# Interface substitutions in a minibinder against a MerR-family regulator

A tyrosine on a helix of the target, a bacterial MerR-family transcriptional regulator, marked the site considered here, with a histidine, an arginine and a lysine close by. The binder was a 79-residue helical minibinder. All structures were computed, and each change's effect on binding was judged by calculation rather than measured.

Target sequence: MNIKKFSIVTNISAHTLRYYEKIGLLKQIERNSSGHRYFTQKDVVWVEFIKRLKETGMPLKQILKYADLRAIGISTSGLRMQVLEEHALMLEEKIAEEQSHLQMLKTKIQHYSKIVT

Starting binder sequence: NNNDEERKARIRELKQEIRDVKAFIREKKREIRQLKRALKTASGHKRAGLEERLKTAQGLLAFGKEQLEDYQRELKRVQ

In the starting model, binder helix 1 faced target His15 and Arg18. Helix 2 crossed target Tyr19 and also reached the Pro59 loop and the helix bearing Lys94. Substitutions always refer to the binder, and each round began from the best design so far.

## The surface around target His15 and Tyr19

Round 1 introduced D20I in helix 1, where Asp20 had only grazed target His15. The variant scored far below the starting design and could not be placed confidently on the target. So marginal a contact did not explain the loss.

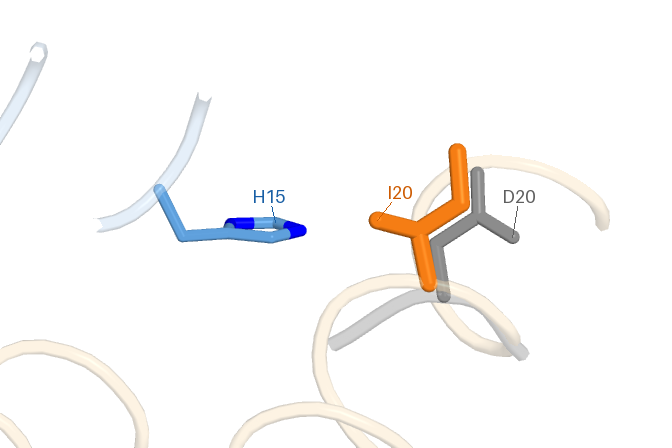
D20I near target His15, overlaid on the earlier pose, with the old side chain in gray, the new one in orange and target residues in blue. Here and below, any dashes link polar atoms that lie close in one sampled model; a bond that most other predictions lack is treated as absent in the text.

Round 2 combined F24V, L60Q, F63Y and Y71K. Binder Phe24 had rested on target His15, binder Leu60 on Thr16 and Tyr19, and binder Phe63 on Arg18, Tyr19 and Lys22, while binder Tyr71 had brushed Arg18. The set was expected to reduce affinity sharply, and no reliable complex emerged. Loss of nonpolar surface was a plausible cause, although no substitution was isolated.

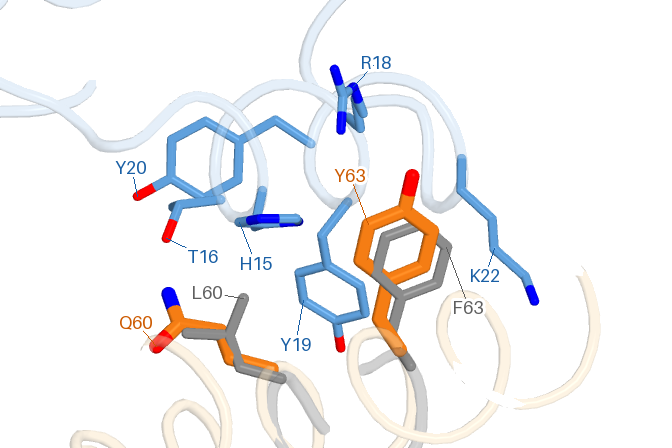
F63Y and L60Q overlaid on the earlier pose, near target Thr16, Arg18, Tyr19 and Lys22.

Round 3 paired F24Q with G59W, replacing the ring on target His15 and a helix 2 glycine that had scarcely met target Tyr19. The variant was expected to be a much weaker binder, and its placement was uncertain. Removing the ring, crowding Tyr19 with tryptophan, or both could have been responsible.

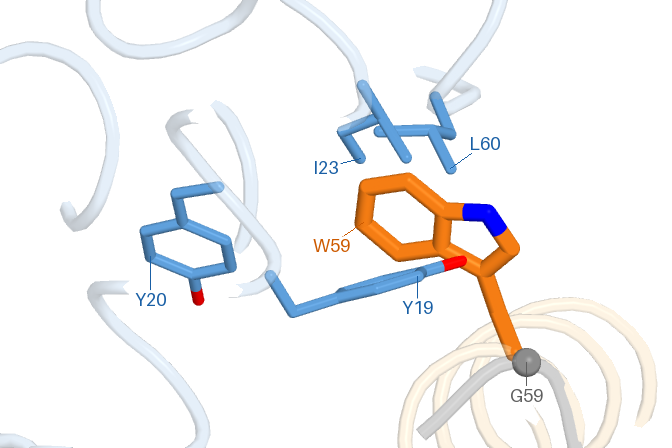
G59W overlaid on the earlier pose, with target Tyr19, Tyr20, Ile23 and Leu60.

## The target's Pro59 loop and Lys94 helix

Round 4 made E52D in helix 2. Glu52 had lain against target Pro59 and hydrogen-bonded to the backbone of target Leu60. The substitution was expected to enhance affinity greatly and was carried forward. Asp52 preserved both interactions, and binder Thr56 now met target Leu60. Aspartate is one methylene shorter than glutamate, so making the same hydrogen bond may have drawn helix 2 closer to the target.

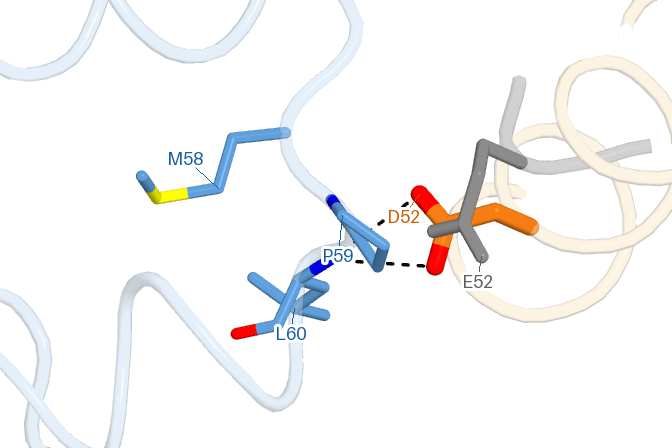
E52D beside target Met58, Pro59 and Leu60.

Round 5 introduced G49E and K55E at helix 2 positions that had made no persistent target contact. The variant scored above the best design so far and replaced it. Glu49 lightly touched target Lys94, Glu55 stayed free, and target Arg18 lost its salt bridge to binder Glu17 and its hydrogen bond to binder Tyr71. Added negative charge may have suited the region near Lys94, but the contacts alone did not account for the gain.

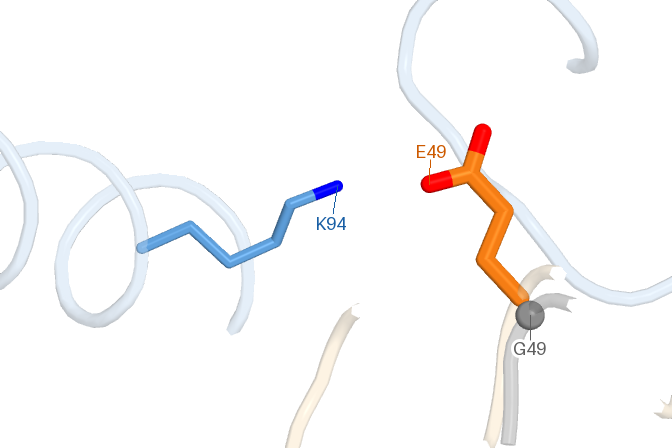
G49E beside target Lys94.

Round 6 tested H45F in helix 2, where His45 had by then settled against target Met90 and Lys94. Predicted affinity was essentially unchanged, and histidine was retained. Phe45 extended the contact to target Glu93 and Glu97. An aromatic ring can lie along the carbon stems of charged side chains, but the wider footprint brought no evident advantage.

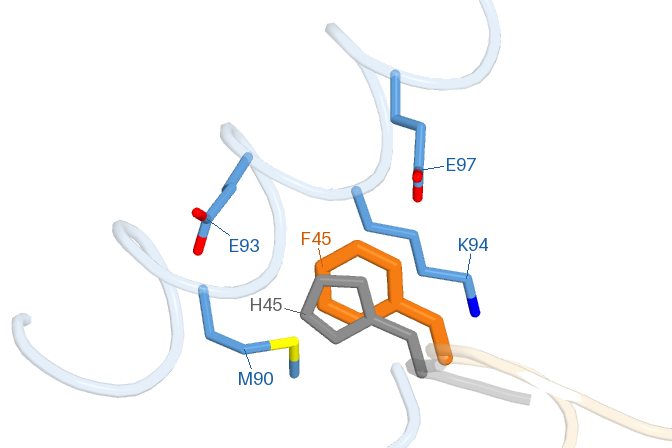
H45F with target Met90, Glu93, Lys94 and Glu97.

Round 7 combined D20Q, V21T, H45N and T56Y. Binder Asp20 had skimmed target His15 and Val21 had packed against it; binder His45 had contacted Met90 and Lys94, and binder Thr56 the target's Leu60. The variant scored far below the best design so far. Gln20 remained peripheral, Thr21 added a hydrogen bond to His15, and Asn45 lost steady contact. Tyr56 touched target Tyr19, Tyr20 and Leu60 and hydrogen-bonded to Tyr20. The new bonds may not have repaid the lost packing at position 45 or the cost of burying polar groups.

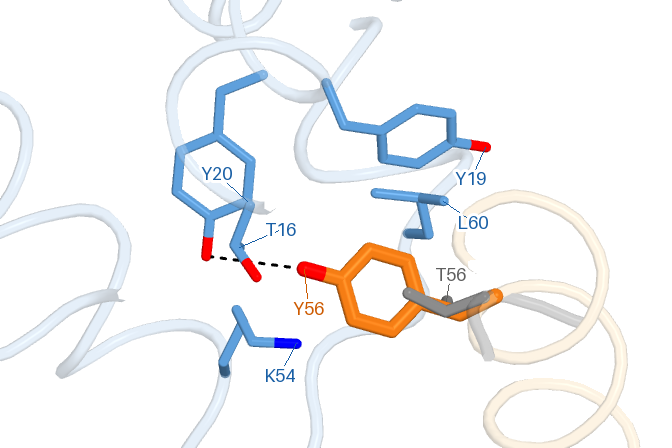
T56Y among target Thr16, Tyr19, Tyr20, Lys54 and Leu60.

Round 8 joined E17Q to D52E. Binder Glu17 had been at the fringe of target His15 and Arg18, while Asp52 had engaged target Pro59 and the Leu60 backbone. The pair was expected to reduce affinity markedly and yielded no dependable binding mode. Undoing the round 4 substitution probably contributed.

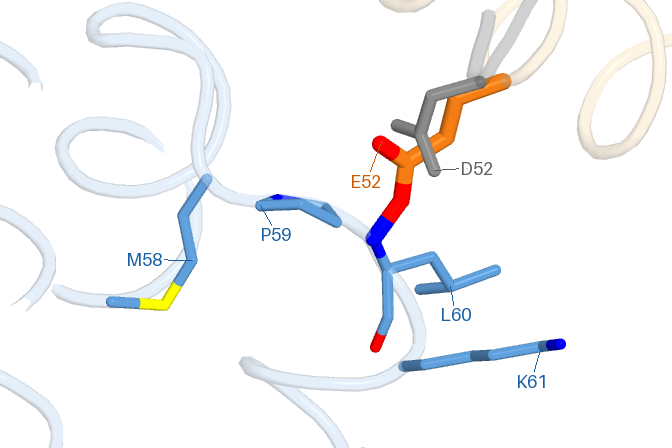
D52E with target Met58, Pro59, Leu60 and Lys61.

Round 9 made D52E alone, lengthening the side chain that had met target Pro59 and Leu60. This variant was expected to be a far weaker binder. Glu52 kept the packing and the backbone hydrogen bond, but binder Thr56 parted from target Leu60. The result mirrored round 4 and supported the inference that side-chain length at position 52 governed the neighboring fit.

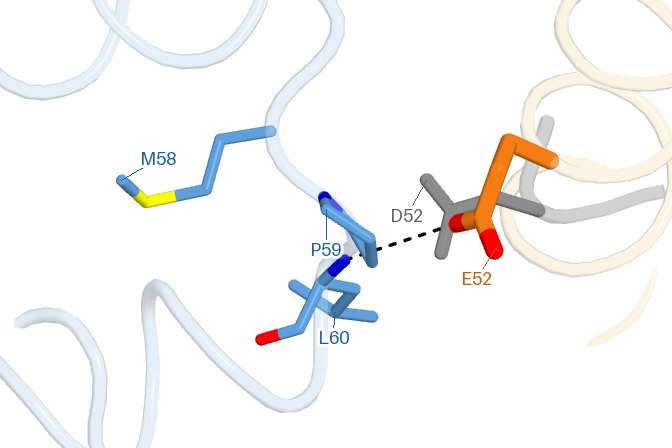
D52E beside target Met58, Pro59 and Leu60.

## Both binder helices along the target's His15 to Lys22 stretch

Round 10 applied F24I to the helix 1 ring that had rested on target His15. The variant scored far below the best design so far, and its position on the target was unresolved. Because isoleucine is also nonpolar, hydrophobicity alone seemed insufficient. The flat face or longer reach of phenylalanine probably mattered against the histidine.

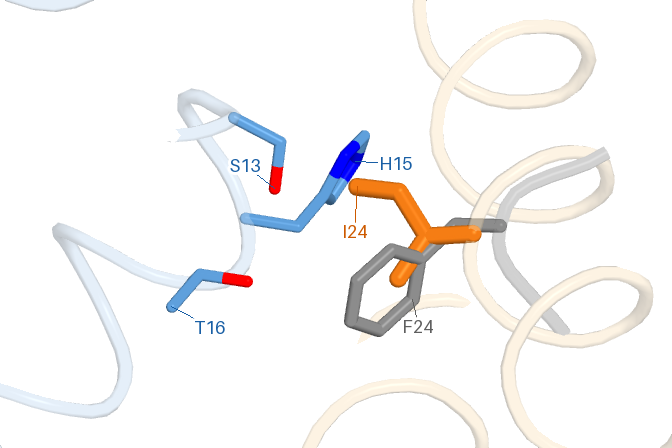
F24I overlaid on the earlier pose, with target Ser13, His15 and Thr16.

Round 11 comprised E49G, E55K, T56I and Q67M, all in helix 2. Glu49 had grazed target Lys94 and Thr56 had met target Leu60, whereas Glu55 and Gln67 had lacked stable partners. The set was expected to reduce affinity greatly. Gly49 and Lys55 made no lasting contact, Ile56 still met Leu60, Met67 reached target His15 and Arg18, and binder Tyr71 regained its bond to Arg18. Reversal of the round 5 charges may have outweighed these additions, although Ile56 or Met67 could also have been unfavorable.

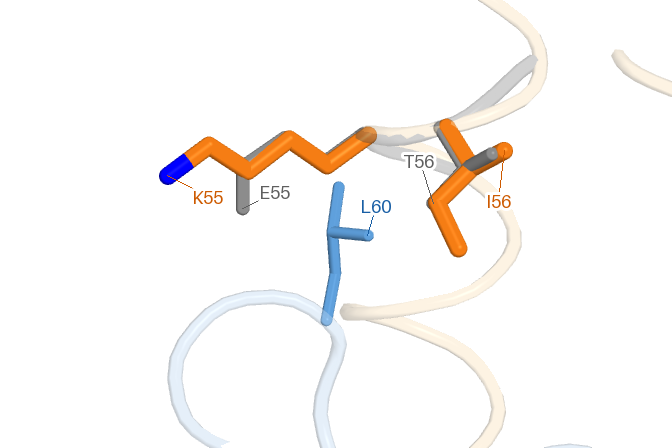
T56I and E55K with target Leu60.

Round 12 combined K29Q, H45K, L60A and F63W. In the binder, Lys29 had been free of the target, His45 had touched Met90 and Lys94, Leu60 had covered Thr16 and Tyr19, and Phe63 had spanned Arg18, Tyr19 and Lys22. The variant was expected to be a weaker binder. Gln29 stayed free, Lys45 formed a salt bridge with target Glu93, Ala60 retained only Tyr19, and Trp63 added target His15 to the old ring's contacts.

Elsewhere, binder Glu17, Phe24 and Tyr71 gained interactions with target Arg18, Thr16 and His15, respectively, while binder Glu66 lost its salt bridge to target Lys22. That loss and the smaller side chain at binder position 60 may have offset the gains.

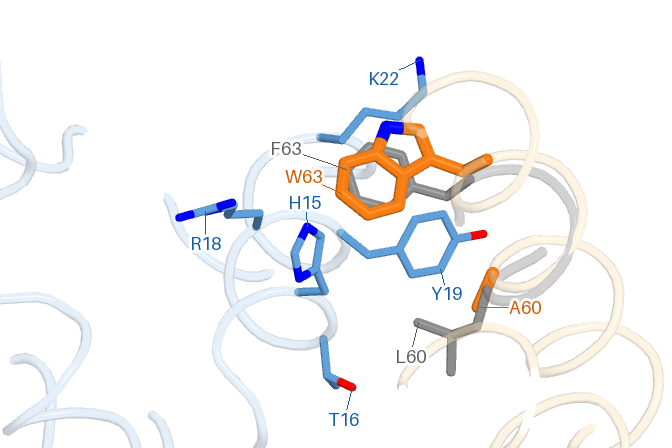
F63W and L60A with target His15, Thr16, Arg18, Tyr19 and Lys22.

Round 13 introduced F24N and G59S, where Phe24 had leaned on target His15 and Gly59 had just reached target Tyr19. The pair scored far below the best design so far and gave no trustworthy complex. Given round 10, loss of the ring could have sufficed, leaving the serine's effect unknown.

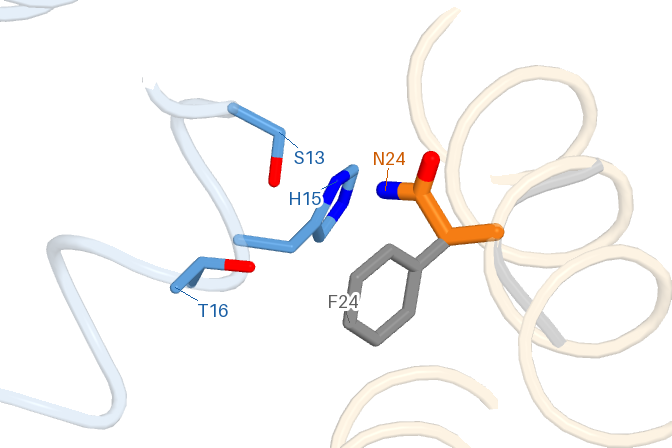
F24N overlaid on the earlier pose, near target Ser13, His15 and Thr16.

Round 14 made E66I in helix 2, where Glu66 had formed a salt bridge with target Lys22. The substitution was expected to reduce affinity substantially. Ile66 found no steady partner, and the binder shifted on the target. The charge pair, which isoleucine cannot form, may have helped to orient this design.

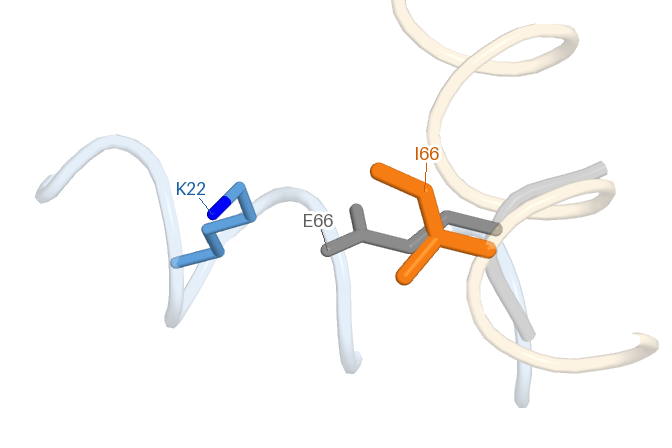
E66I beside target Lys22.

## The target's Met90 to Glu97 patch and Tyr19 helix

Round 15 combined A23Q, L35A, H45F and L60M. Ala23 and Leu35 in helix 1 had made no sustained target contact; binder His45 had met target Met90 and Lys94, and binder Leu60 target Thr16 and Tyr19. The variant was expected to be a stronger binder, and all four substitutions were carried forward. Gln23 and Ala35 remained off the interface, Phe45 spread over target Met90, Glu93, Lys94 and Glu97, and Met60 rested on Tyr19 alone.

Binder Glu17 also recovered its salt bridge to target Arg18, Phe24 reached target Thr16, and Tyr71 hydrogen-bonded to target His15. Since H45F alone had been neutral, the gain presumably required at least one of its companions. Flexible methionine may have let the helices settle, although similar neighboring contacts had appeared in round 12 without a net benefit.

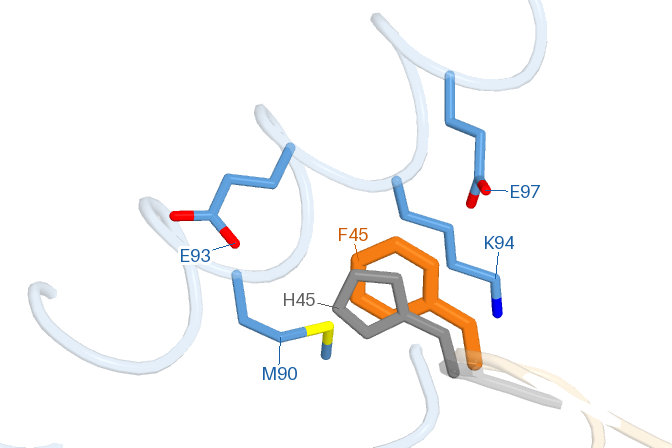
H45F against target Met90, Glu93, Lys94 and Glu97.

Round 16 comprised D20T, F24L, F45W and M60F. Binder Asp20 had brushed target His15, Phe24 had covered target His15 and Thr16, Phe45 the patch around target Lys94, and Met60 target Tyr19. The variant scored far below the best design so far. Thr20 lost contact, Leu24 kept only His15, and Phe60 touched Thr16 and Tyr19. Trp45 met target Lys94 and Glu97, hydrogen-bonding to the latter, while binder Tyr71 lost its bonds to target His15 and Arg18. Replacement of Phe24 was again a likely, but unisolated, contributor.

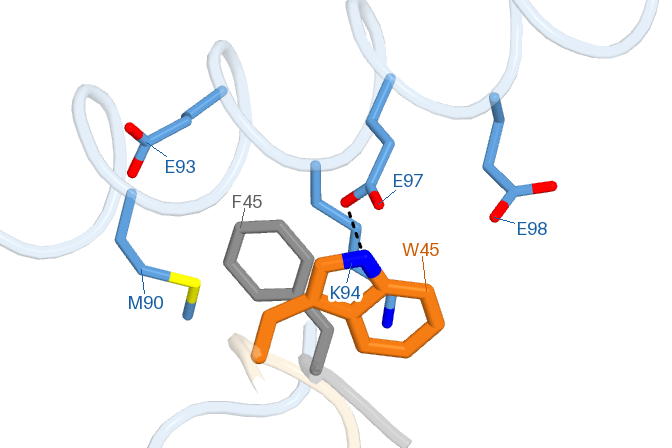
F45W with target Met90, Glu93, Lys94, Glu97 and Glu98.

Round 17 tested K28G in helix 1, where Lys28 had no regular target partner. Expected affinity stayed about the same, and lysine was kept. Gly28 was likewise unengaged, although binder Met60 gained contact with target Thr16. Glycine generally destabilizes helices, but no net penalty was apparent at this position.

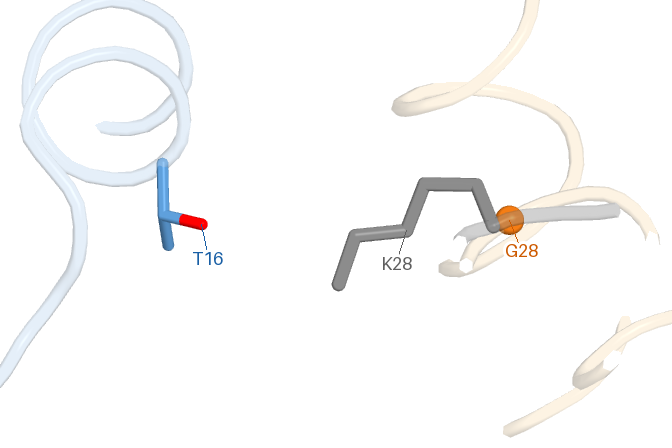
K28G with target Thr16.

Round 18 combined E17V, F45E, F63L and E66D. Binder Glu17 had paired with target Arg18, Phe45 had covered the target's Lys94 patch, Phe63 had lain across target Arg18, Tyr19 and Lys22, and Glu66 had by then only skimmed Lys22. The set was expected to reduce affinity severely, and the binder could not be positioned with confidence. Removing a salt bridge and aromatic packing together probably weakened several regions at once.

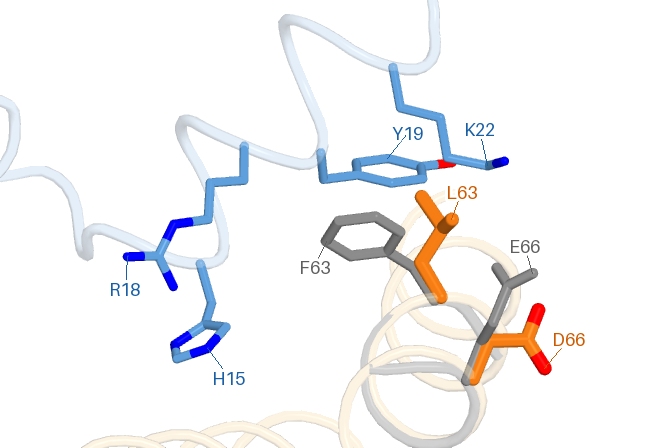
F63L and E66D overlaid on the earlier pose, with target His15, Arg18, Tyr19 and Lys22.

Round 19 made F45Y, adding a hydroxyl to the ring that had contacted target Met90, Glu93, Lys94 and Glu97. The variant scored about level with the best design so far and was not adopted. Tyr45 retained Lys94 and Glu97 and hydrogen-bonded to target Glu98, perhaps trading some packing for a polar interaction of similar value.

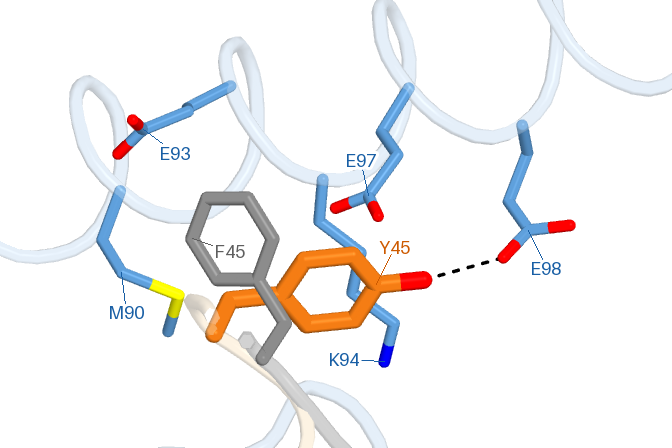
F45Y with target Met90, Glu93, Lys94, Glu97 and Glu98.

## The interface as a whole

The best design overall came from round 15 and carried A23Q, L35A, H45F, G49E, E52D, K55E and L60M. It was expected to be a far stronger binder than the starting design, and its interface was predicted with confidence.

Final binder sequence: NNNDEERKARIRELKQEIRDVKQFIREKKREIRQAKRALKTASGFKRAELEDRLETAQGMLAFGKEQLEDYQRELKRVQ

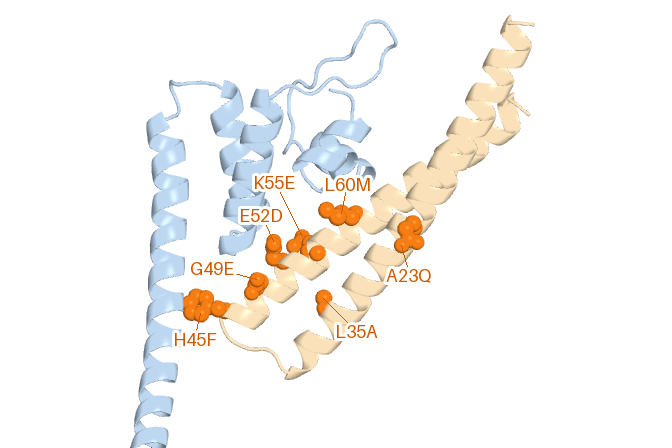
The final complex, with the target in pale blue, the binder in pale orange and side chains that differ from the start as orange spheres.

The predictions most clearly favored aspartate at binder position 52 and phenylalanine at 24. The short acid bonded to the backbone of target Leu60 while binder Thr56 packed alongside, and the ring covered target His15 and Thr16. Around target Tyr19, the favored design placed nonpolar Met60 and Phe63, although these positions were varied only in combinations. Binder Glu17, Val21 and Tyr71 supplied charge pairing, packing and hydrogen bonding around target His15 and Arg18. Position 45 accepted histidine, phenylalanine or tyrosine against the target's Lys94 helix, and glutamates at 49 and 55 were favored as a pair.

The predictions argued against lengthening binder Asp52, replacing Phe24 with an aliphatic or polar side chain, and putting isoleucine in place of Asp20 or Glu66. They also gave no reason to pursue extra contacts for their own sake, since several variants that gained new interactions were still expected to bind more weakly.